# Shaping a nanobody against UPF0235 protein ENI37_04780

The target is UPF0235 protein ENI37_04780 from Chloroflexota, possibly just one domain of it: MKGLRVTEAEDGCTFGVHVVPRSRRDTVVGLYGEALKVRLAAPPVEGKANRALRVFLAGRLGVTVGAVEIISGHASRHKIVHVTGVQTAQVHALLSDEHR

The starting binder is a nanobody of 122 residues: QVQLQESGGGLVQAGGSLRLSCAASGNLSNIIAMGWYRQAPGKEREFVASIYWKGRTRYADSVKGRFTISRDNAKNTVYLQMNSLKPEDTAVYYCAVLLLLDVPTLAIKYYWGQGTQVTVSS

This is the structural model for those sequences.
Amino acid sequence: MKGLRVTEAEDGCTFGVHVVPRSRRDTVVGLYGEALKVRLAAPPVEGKANRALRVFLAGRLGVTVGAVEIISGHASRHKIVHVTGVQTAQVHALLSDEHR
Amino acid sequence: QVQLQESGGGLVQAGGSLRLSCAASGNLSNIIAMGWYRQAPGKEREFVASIYWKGRTRYADSVKGRFTISRDNAKNTVYLQMNSLKPEDTAVYYCAVLLLLDVPTLAIKYYWGQGTQVTVSS
Repeated sequence: MKGLRVTEAEDGCTFGVHVVPRSRRDTVVGLYGEALKVRLAAPPVEGKANRALRVFLAGRLGVTVGAVEIISGHASRHKIVHVTGVQTAQVHALLSDEHR
Repeated sequence: QVQLQESGGGLVQAGGSLRLSCAASGNLSNIIAMGWYRQAPGKEREFVASIYWKGRTRYADSVKGRFTISRDNAKNTVYLQMNSLKPEDTAVYYCAVLLLLDVPTLAIKYYWGQGTQVTVSS
């Protein structure tokens, strides 16, 4: 079954994110393949977009920004993130209500 | 394809210190975290400390303030400085690396060293 792919470790979860920069606001749009599709207002400058993504996900997941780490794809729209202190169900909930 | 080599274990009196080292080699792209676990005879393996890719650290409550995890600039060697050692710290200490193996599938895996014995006598 296709959906958001989430891999759970002892300390948290790893999942993919596809980033669309230079948007009107920060929001979850839905899926891009098995990754979470996220629009960010931030420009496509690595430091700014990456920081904006971390802040956005931290807020939505109820964790500190430090708990959200980009482990792959720092210079790519296709990123892999690891978030400490969350369970798979919390990550899947990112798709609710904003997924149309 | 990942090898972990621990060193620095041994016998020490209570109140003493030891420094463990763990050198990682092999295909180490996309490290999520490196860390230490320990296992005393007849007990389950328990978390001790970890350090994440960007340097954030995490500790078990039983070792906070006494143990410090660190990593060298190469990021393939992790250290555990163990101060104020107690007999209950006696265990085999295992180095661990959590790796993202495959981006499309998000496969992750812990790799483990062979362990190094730490014995704290009274």

The site lies mostly on the target's strands, including T7, A9, T14, F15, E69, I71, I80, H82 and T84. Around them are loop residues R5, E10 and D11, and helical G66 and A67. The nanobody meets this surface with its three binding loops, CDR1, CDR2 and CDR3. Numbering runs sequentially along each chain, without an antibody scheme. All structures and binding effects here are model predictions, and experiments might disagree.

1. What does I32→Y + L100→V do to the starting design? Predicted binding is much weaker. The binder's I32 in CDR1 rests on target I71 and H82, while its L100 in CDR3 rests on target I71 and I80. The variant has no reliable bound structure. Enlarging one side chain and shortening the other may spoil their shared fit around I71.

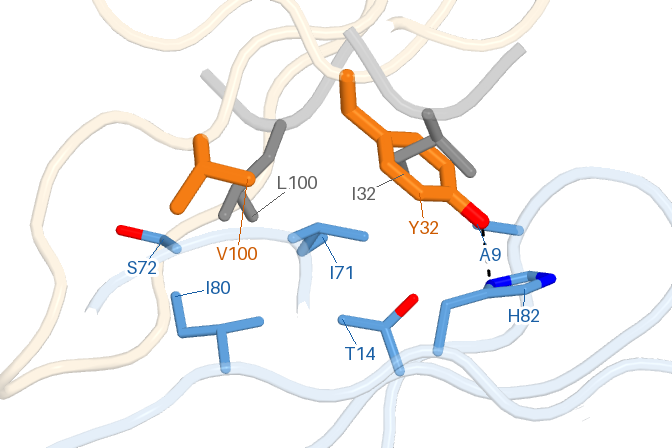
I32→Y + L100→V near target I71, I80 and H82, with old side chains gray, new ones orange and target residues blue. Throughout, dashed lines are the polar contacts of just the one model drawn; the description keeps to bonds found in a majority of the models.

2. How does W53→G + I108→E fare? The pair is computed to be highly unfavorable, and its placement is uncertain. Originally, W53 in CDR2 lies against target H74, and I108 in CDR3 covers target T7 and A9. Both replacements give up nonpolar surface, so either could be responsible.

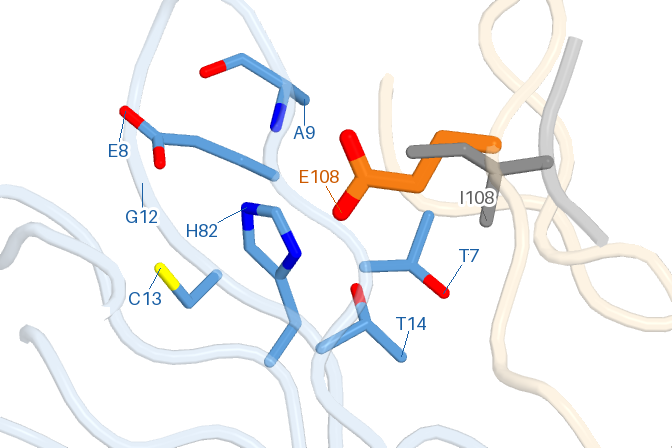
I108→E near target T7, A9 and T14, overlaid on the earlier design's pose.

3. What about W53→R + P104→E + I108→S? Predicted affinity decreases sharply, with no dependable pose. The same two binder side chains turn polar, while CDR3 loses P104, which only grazes target R5 and E34. Proline restricts the backbone, so loop shape could be involved as well as packing.

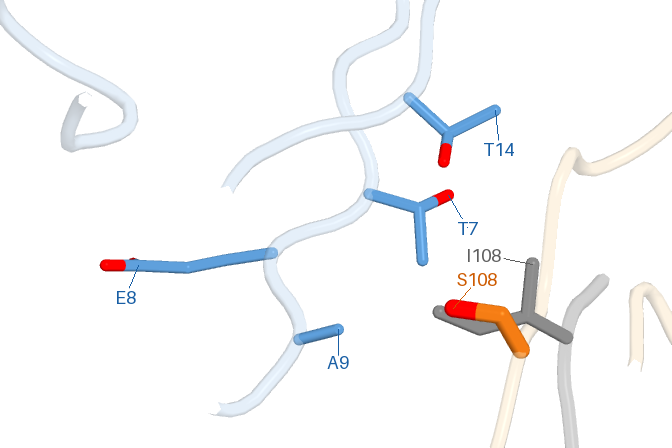
I108→S beside target T7, E8, A9 and T14.

4. Where does N30→Y + L100→M + T105→A lead? This design is expected to be a far weaker binder. The binder's N30 just brushes target I71, and its T105 brushes target R5 and T7. Of the three, only L100 is well packed, making it a natural suspect, but without a trustworthy structure the cause stays open.

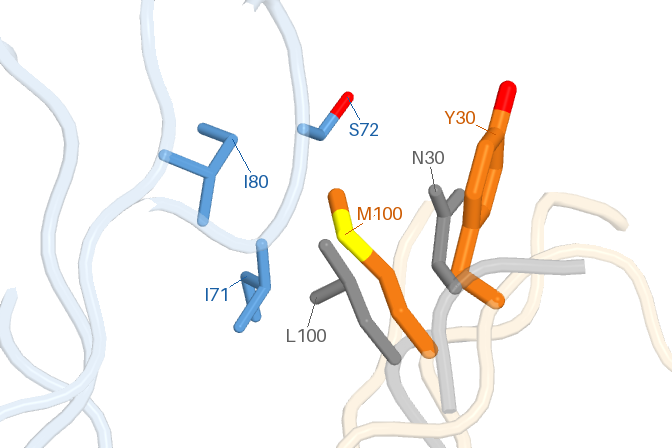
L100→M and N30→Y near target I71, S72 and I80, set on the earlier pose.

5. What comes of I32→T + L100→V + L106→P? The combination is predicted to weaken binding greatly and yields no clear binding mode. L106 in CDR3 nestles against target R5, F15 and I80, and its backbone hydrogen-bonds to target T7. Proline lacks an amide hydrogen and could disrupt that pairing, while the other replacements trim the packing around target I71.

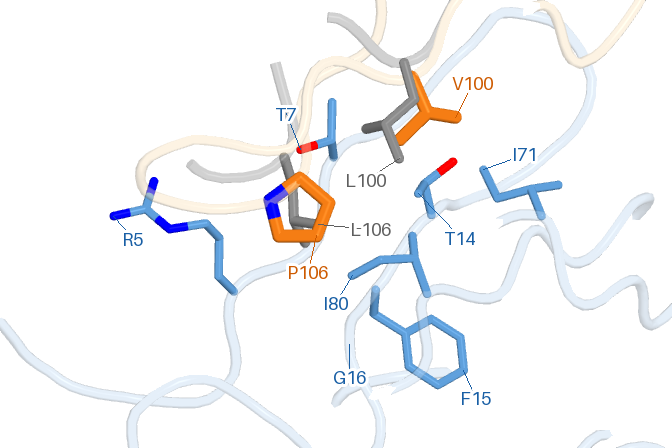
L106→P and L100→V near target T7, F15, I71 and I80, overlaid on the earlier pose.

6. How does the binder respond to N30→S + I32→S + L106→S? Predicted binding is far weaker, and the complex cannot be modelled with confidence. Serine can still make backbone hydrogen bonds, but it is probably too small and polar to cover target I71, F15 and I80 as the binder's I32 and L106 do.

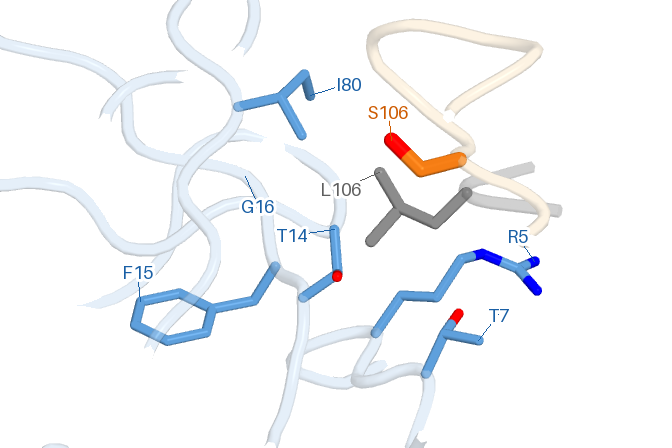
L106→S near target R5, F15 and I80, shown on the earlier pose.

7. What does L98→R do alone? It is computed to be strongly unfavorable. L98 in CDR3 makes only glancing contact with target A9 and D11. Arginine might seem a partner for that aspartate, yet no convincing pose emerges. Perhaps a long, charged side chain cannot be accommodated at the base of this loop.

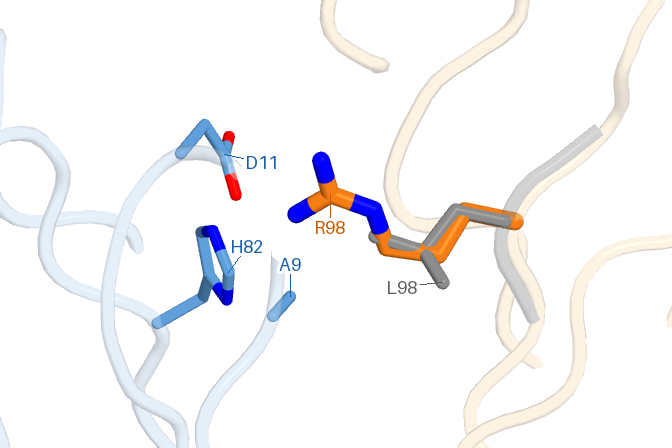
L98→R near target A9, D11 and H82, placed on the earlier pose.

8. What happens with K54→S + R56→Y in CDR2? Predicted affinity increases greatly, and this becomes the best design so far. The binder's K54 hardly reaches target E69, whereas S54 hydrogen-bonds to it through both backbone and side chain. Binder R56 had a salt bridge to E69 and hydrogen bonds to target T84 and the G66 backbone. Y56 gives these up and lies against target G66 and A67, while binder Y52 gains contact with T84. Close fit may matter more here than opposite charges, though the two replacements cannot be separated.

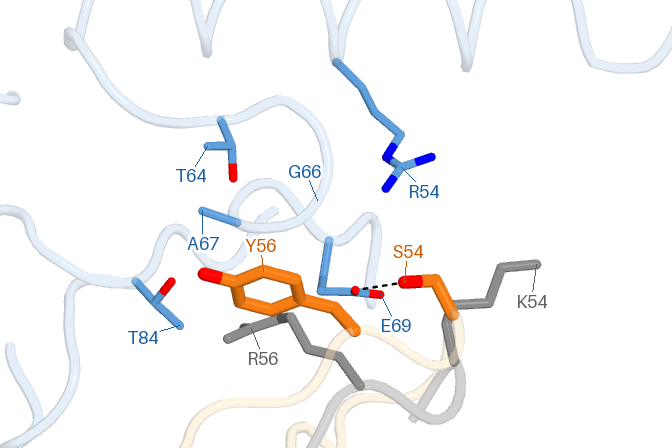
R56→Y + K54→S near target G66, A67, E69 and T84.

9. With S54 and Y56 carried forward, what does I32→L + L106→W bring? A much weaker binder is expected, with no settled pose. The binder's L106 sits among target R5, T14, F15 and I80, where tryptophan may be too bulky. Leucine at binder position 32 keeps the size but shifts the branch point, which could also matter against target I71 and H82.

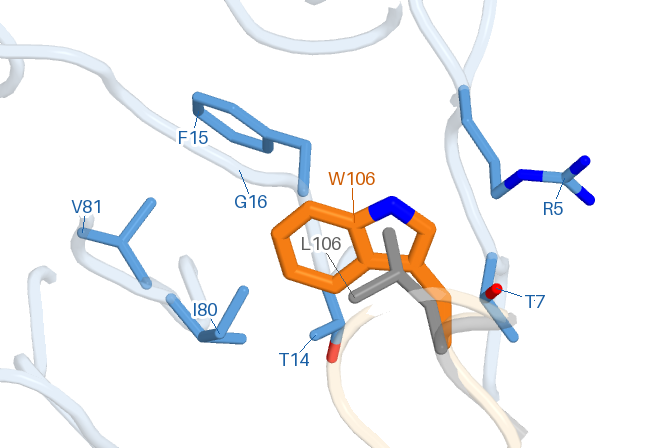
L106→W near target R5, T14, F15 and I80, overlaid on the earlier pose.

10. How does N30→S + W53→G + S54→N compare? Predicted binding is essentially unchanged, so these replacements are not kept. Binder W53, by now only skimming target E69, gives way to a glycine whose backbone hydrogen-bonds to it. Binder N54 keeps its backbone bond to E69, but its side chain now packs there and bonds to the target's G66 backbone. The binder loses its light touch on target I71 at position 30, and L106 leaves target T14. Gains and losses may cancel.

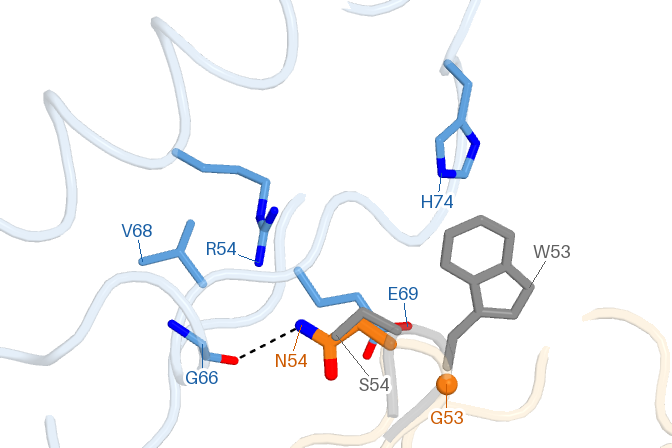
S54→N and W53→G near target G66, E69 and H74.

11. What is the effect of R58→K? It is predicted to weaken binding. R58 in CDR2 leans on target T84, while lysine finds no lasting contact. Since the charge is the same, arginine's reach and broad, flat tip probably make the difference.

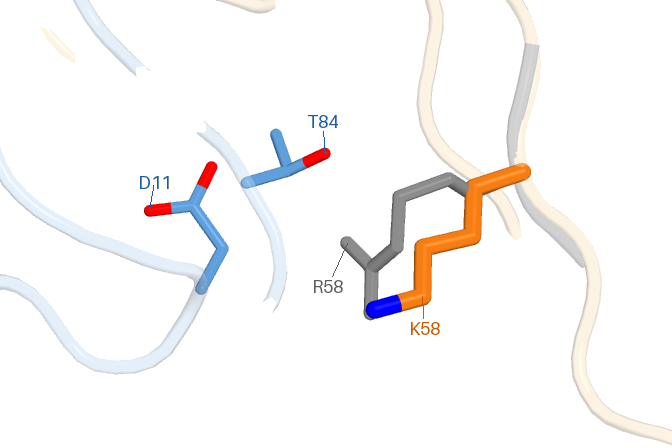
R58→K near target D11 and T84.

12. And I31→E in CDR1? Predicted affinity decreases. Both side chains make only marginal contact with target I71. Elsewhere, binder Y52 gains a hydrogen bond to target T84, and binder L106 loses contact with target T14. These shifts offer no clear explanation.

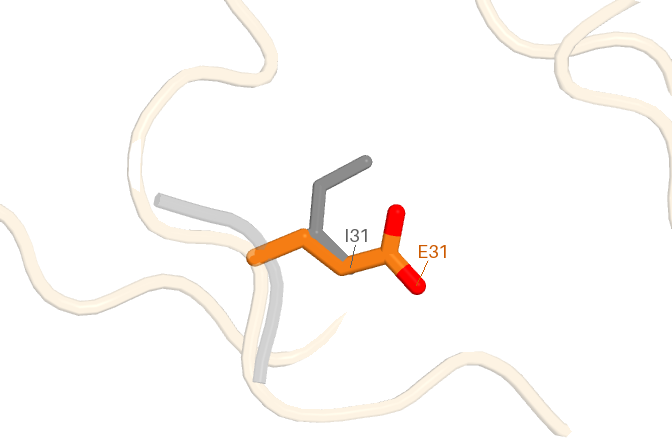
I31→E, with no target residue close enough to be drawn.

13. What does W53→G do by itself? Predicted binding is stronger, giving a new best design so far. The binder trades tryptophan's faint contact with target E69 for a backbone hydrogen bond to that residue, plausibly because glycine lets CDR2 bend closer. This suggests that the accompanying replacements offset the benefit in design 10. In design 2, both the companion replacement and the surrounding loop were different.

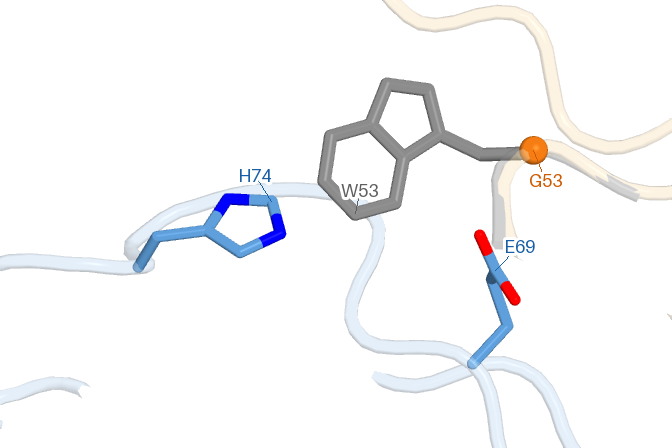
W53→G near target E69 and H74.

14. With G53 retained, how does T105→W + Y110→W in CDR3 turn out? It is computed to be very unfavorable. Binder W105 packs against target R5, which threonine scarcely reached. However, binder Y110 had rested on target E10, and W110 only grazes A9, E10 and D11. That loss may outweigh the gain, or the loop may not tolerate the added bulk.

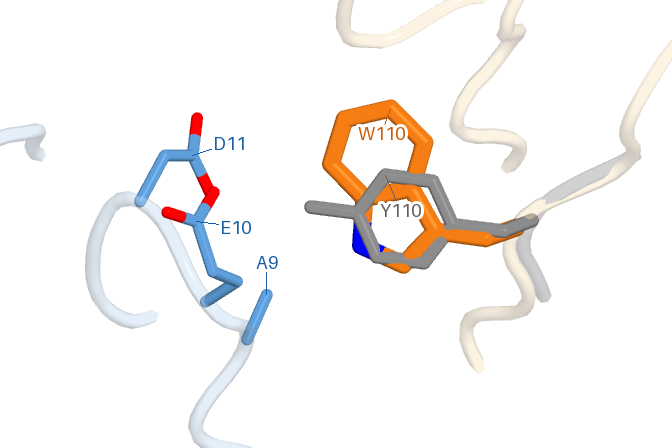
Y110→W beside target A9, E10 and D11.

15. What follows from L98→F + P104→R + I108→T? This is expected to be a stronger binder, and it becomes the best design so far. Binder F98 settles on target A9, which leucine only brushed. Binder R104, like the proline, stays at the fringe of target R5. Binder T108 gives up isoleucine's packing on target T7 and A9, retaining light contact with T7 and T14. Phenylalanine may take over the covering of A9, though no design tests it alone.

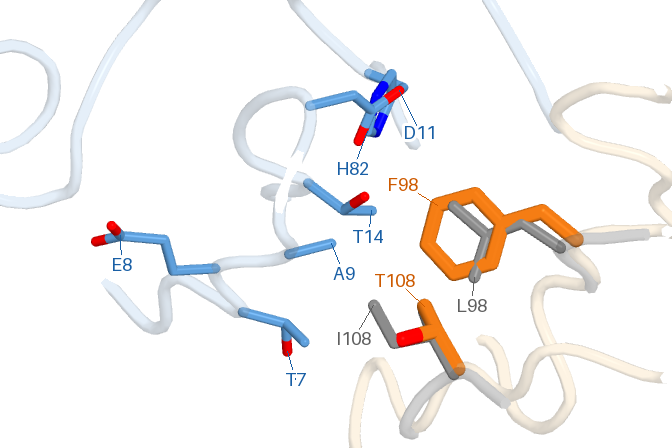
I108→T and L98→F near target T7, A9, D11 and T14.

16. Building on that, what does I32→L + Y56→K do? Predicted affinity drops steeply, and the pose becomes unreliable. Lysine lacks the flat ring that binder Y56 lays across target G66, A67 and T84. But I32→L also appeared in design 9, so an altered fit on target I71 and H82 is equally plausible.

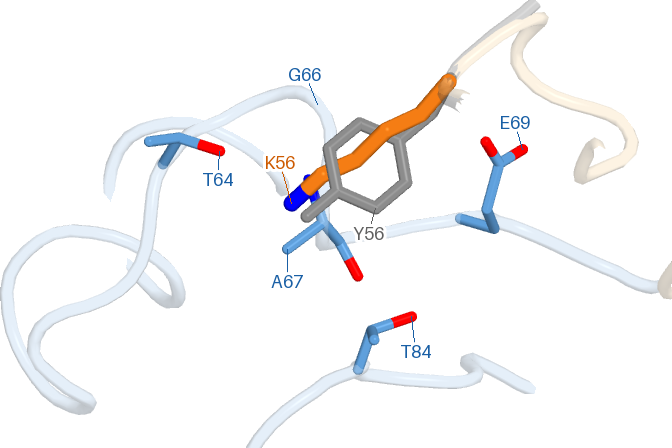
Y56→K near target G66, A67 and T84, set on the earlier pose.

17. What about Y56→R + T108→E? Together they are predicted to weaken binding. Binder R56 touches target G66 and hydrogen-bonds to T84, but loses A67 and does not recover its original salt bridge to E69. Binder E108 packs on target T7 and T14 and hydrogen-bonds to T14. The new bonds may not repay the lost ring or the cost of drawing charged groups out of water.

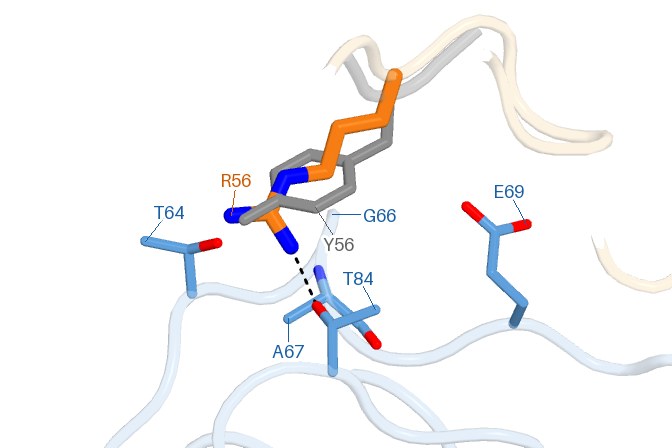
Y56→R near target G66, A67, E69 and T84.

18. How does N30→T + Y52→S + V103→F perform? Predicted binding is much weaker. Binder T30 now packs on target I71, and binder F103 adds target S72 to valine's contact with I80. Meanwhile, Y52 in CDR2 hydrogen-bonded to target D11 and rested on E69, whereas serine only hydrogen-bonds to E69. Losing that span may be costly, although the other replacements could contribute.

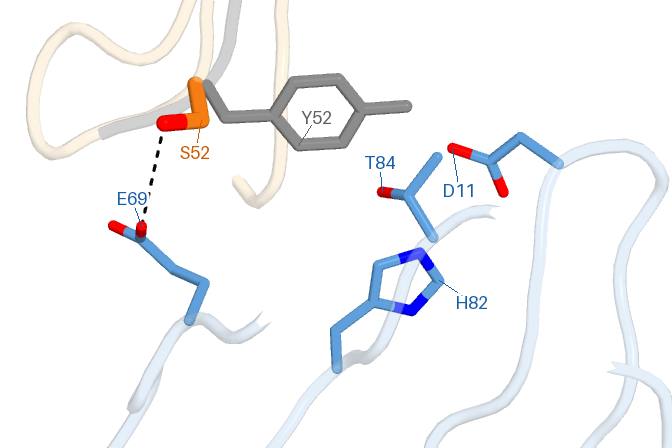
Y52→S near target D11, E69, H82 and T84.

The best design overall is design 15, carrying W53→G + K54→S + R56→Y + L98→F + P104→R + I108→T. Its interface is modelled with confidence, and its predicted binding is far stronger than that of the starting nanobody.

Its sequence is: QVQLQESGGGLVQAGGSLRLSCAASGNLSNIIAMGWYRQAPGKEREFVASIYGSGYTRYADSVKGRFTISRDNAKNTVYLQMNSLKPEDTAVYYCAVFLLLDVRTLATKYYWGQGTQVTVSS

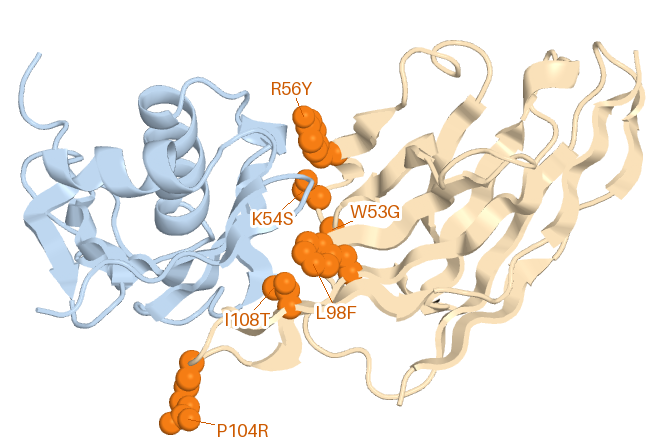
The final complex, with the target pale blue, the binder pale orange and side chains that differ from the start as orange spheres.

So what does this target want? The predictions favor aliphatic side chains over its I71, I80 and F15, supplied by binder I32, L100, V103 and L106, with the L106 backbone bonded to target T7. Every design that changes binder position 32, 100 or 106 is computed to be far weaker, though none changes one alone.

Around target E69, the predictions favor small binder residues that offer hydrogen bonds, G53 and S54. Nearby they favor tyrosines, with binder Y52 reaching target D11 and Y56 covering target G66, A67 and T84, alongside R58 on T84. At the other edge, binder F98 covers target A9, while Y110 and framework Y37 hydrogen-bond to target E10.

The clearest things to avoid, each predicted to weaken binding on its own, are arginine at binder position 98, glutamate at 31 and lysine at 58. Across these models, a snug shape appears to be a better guide than matching charges or simply adding bulk.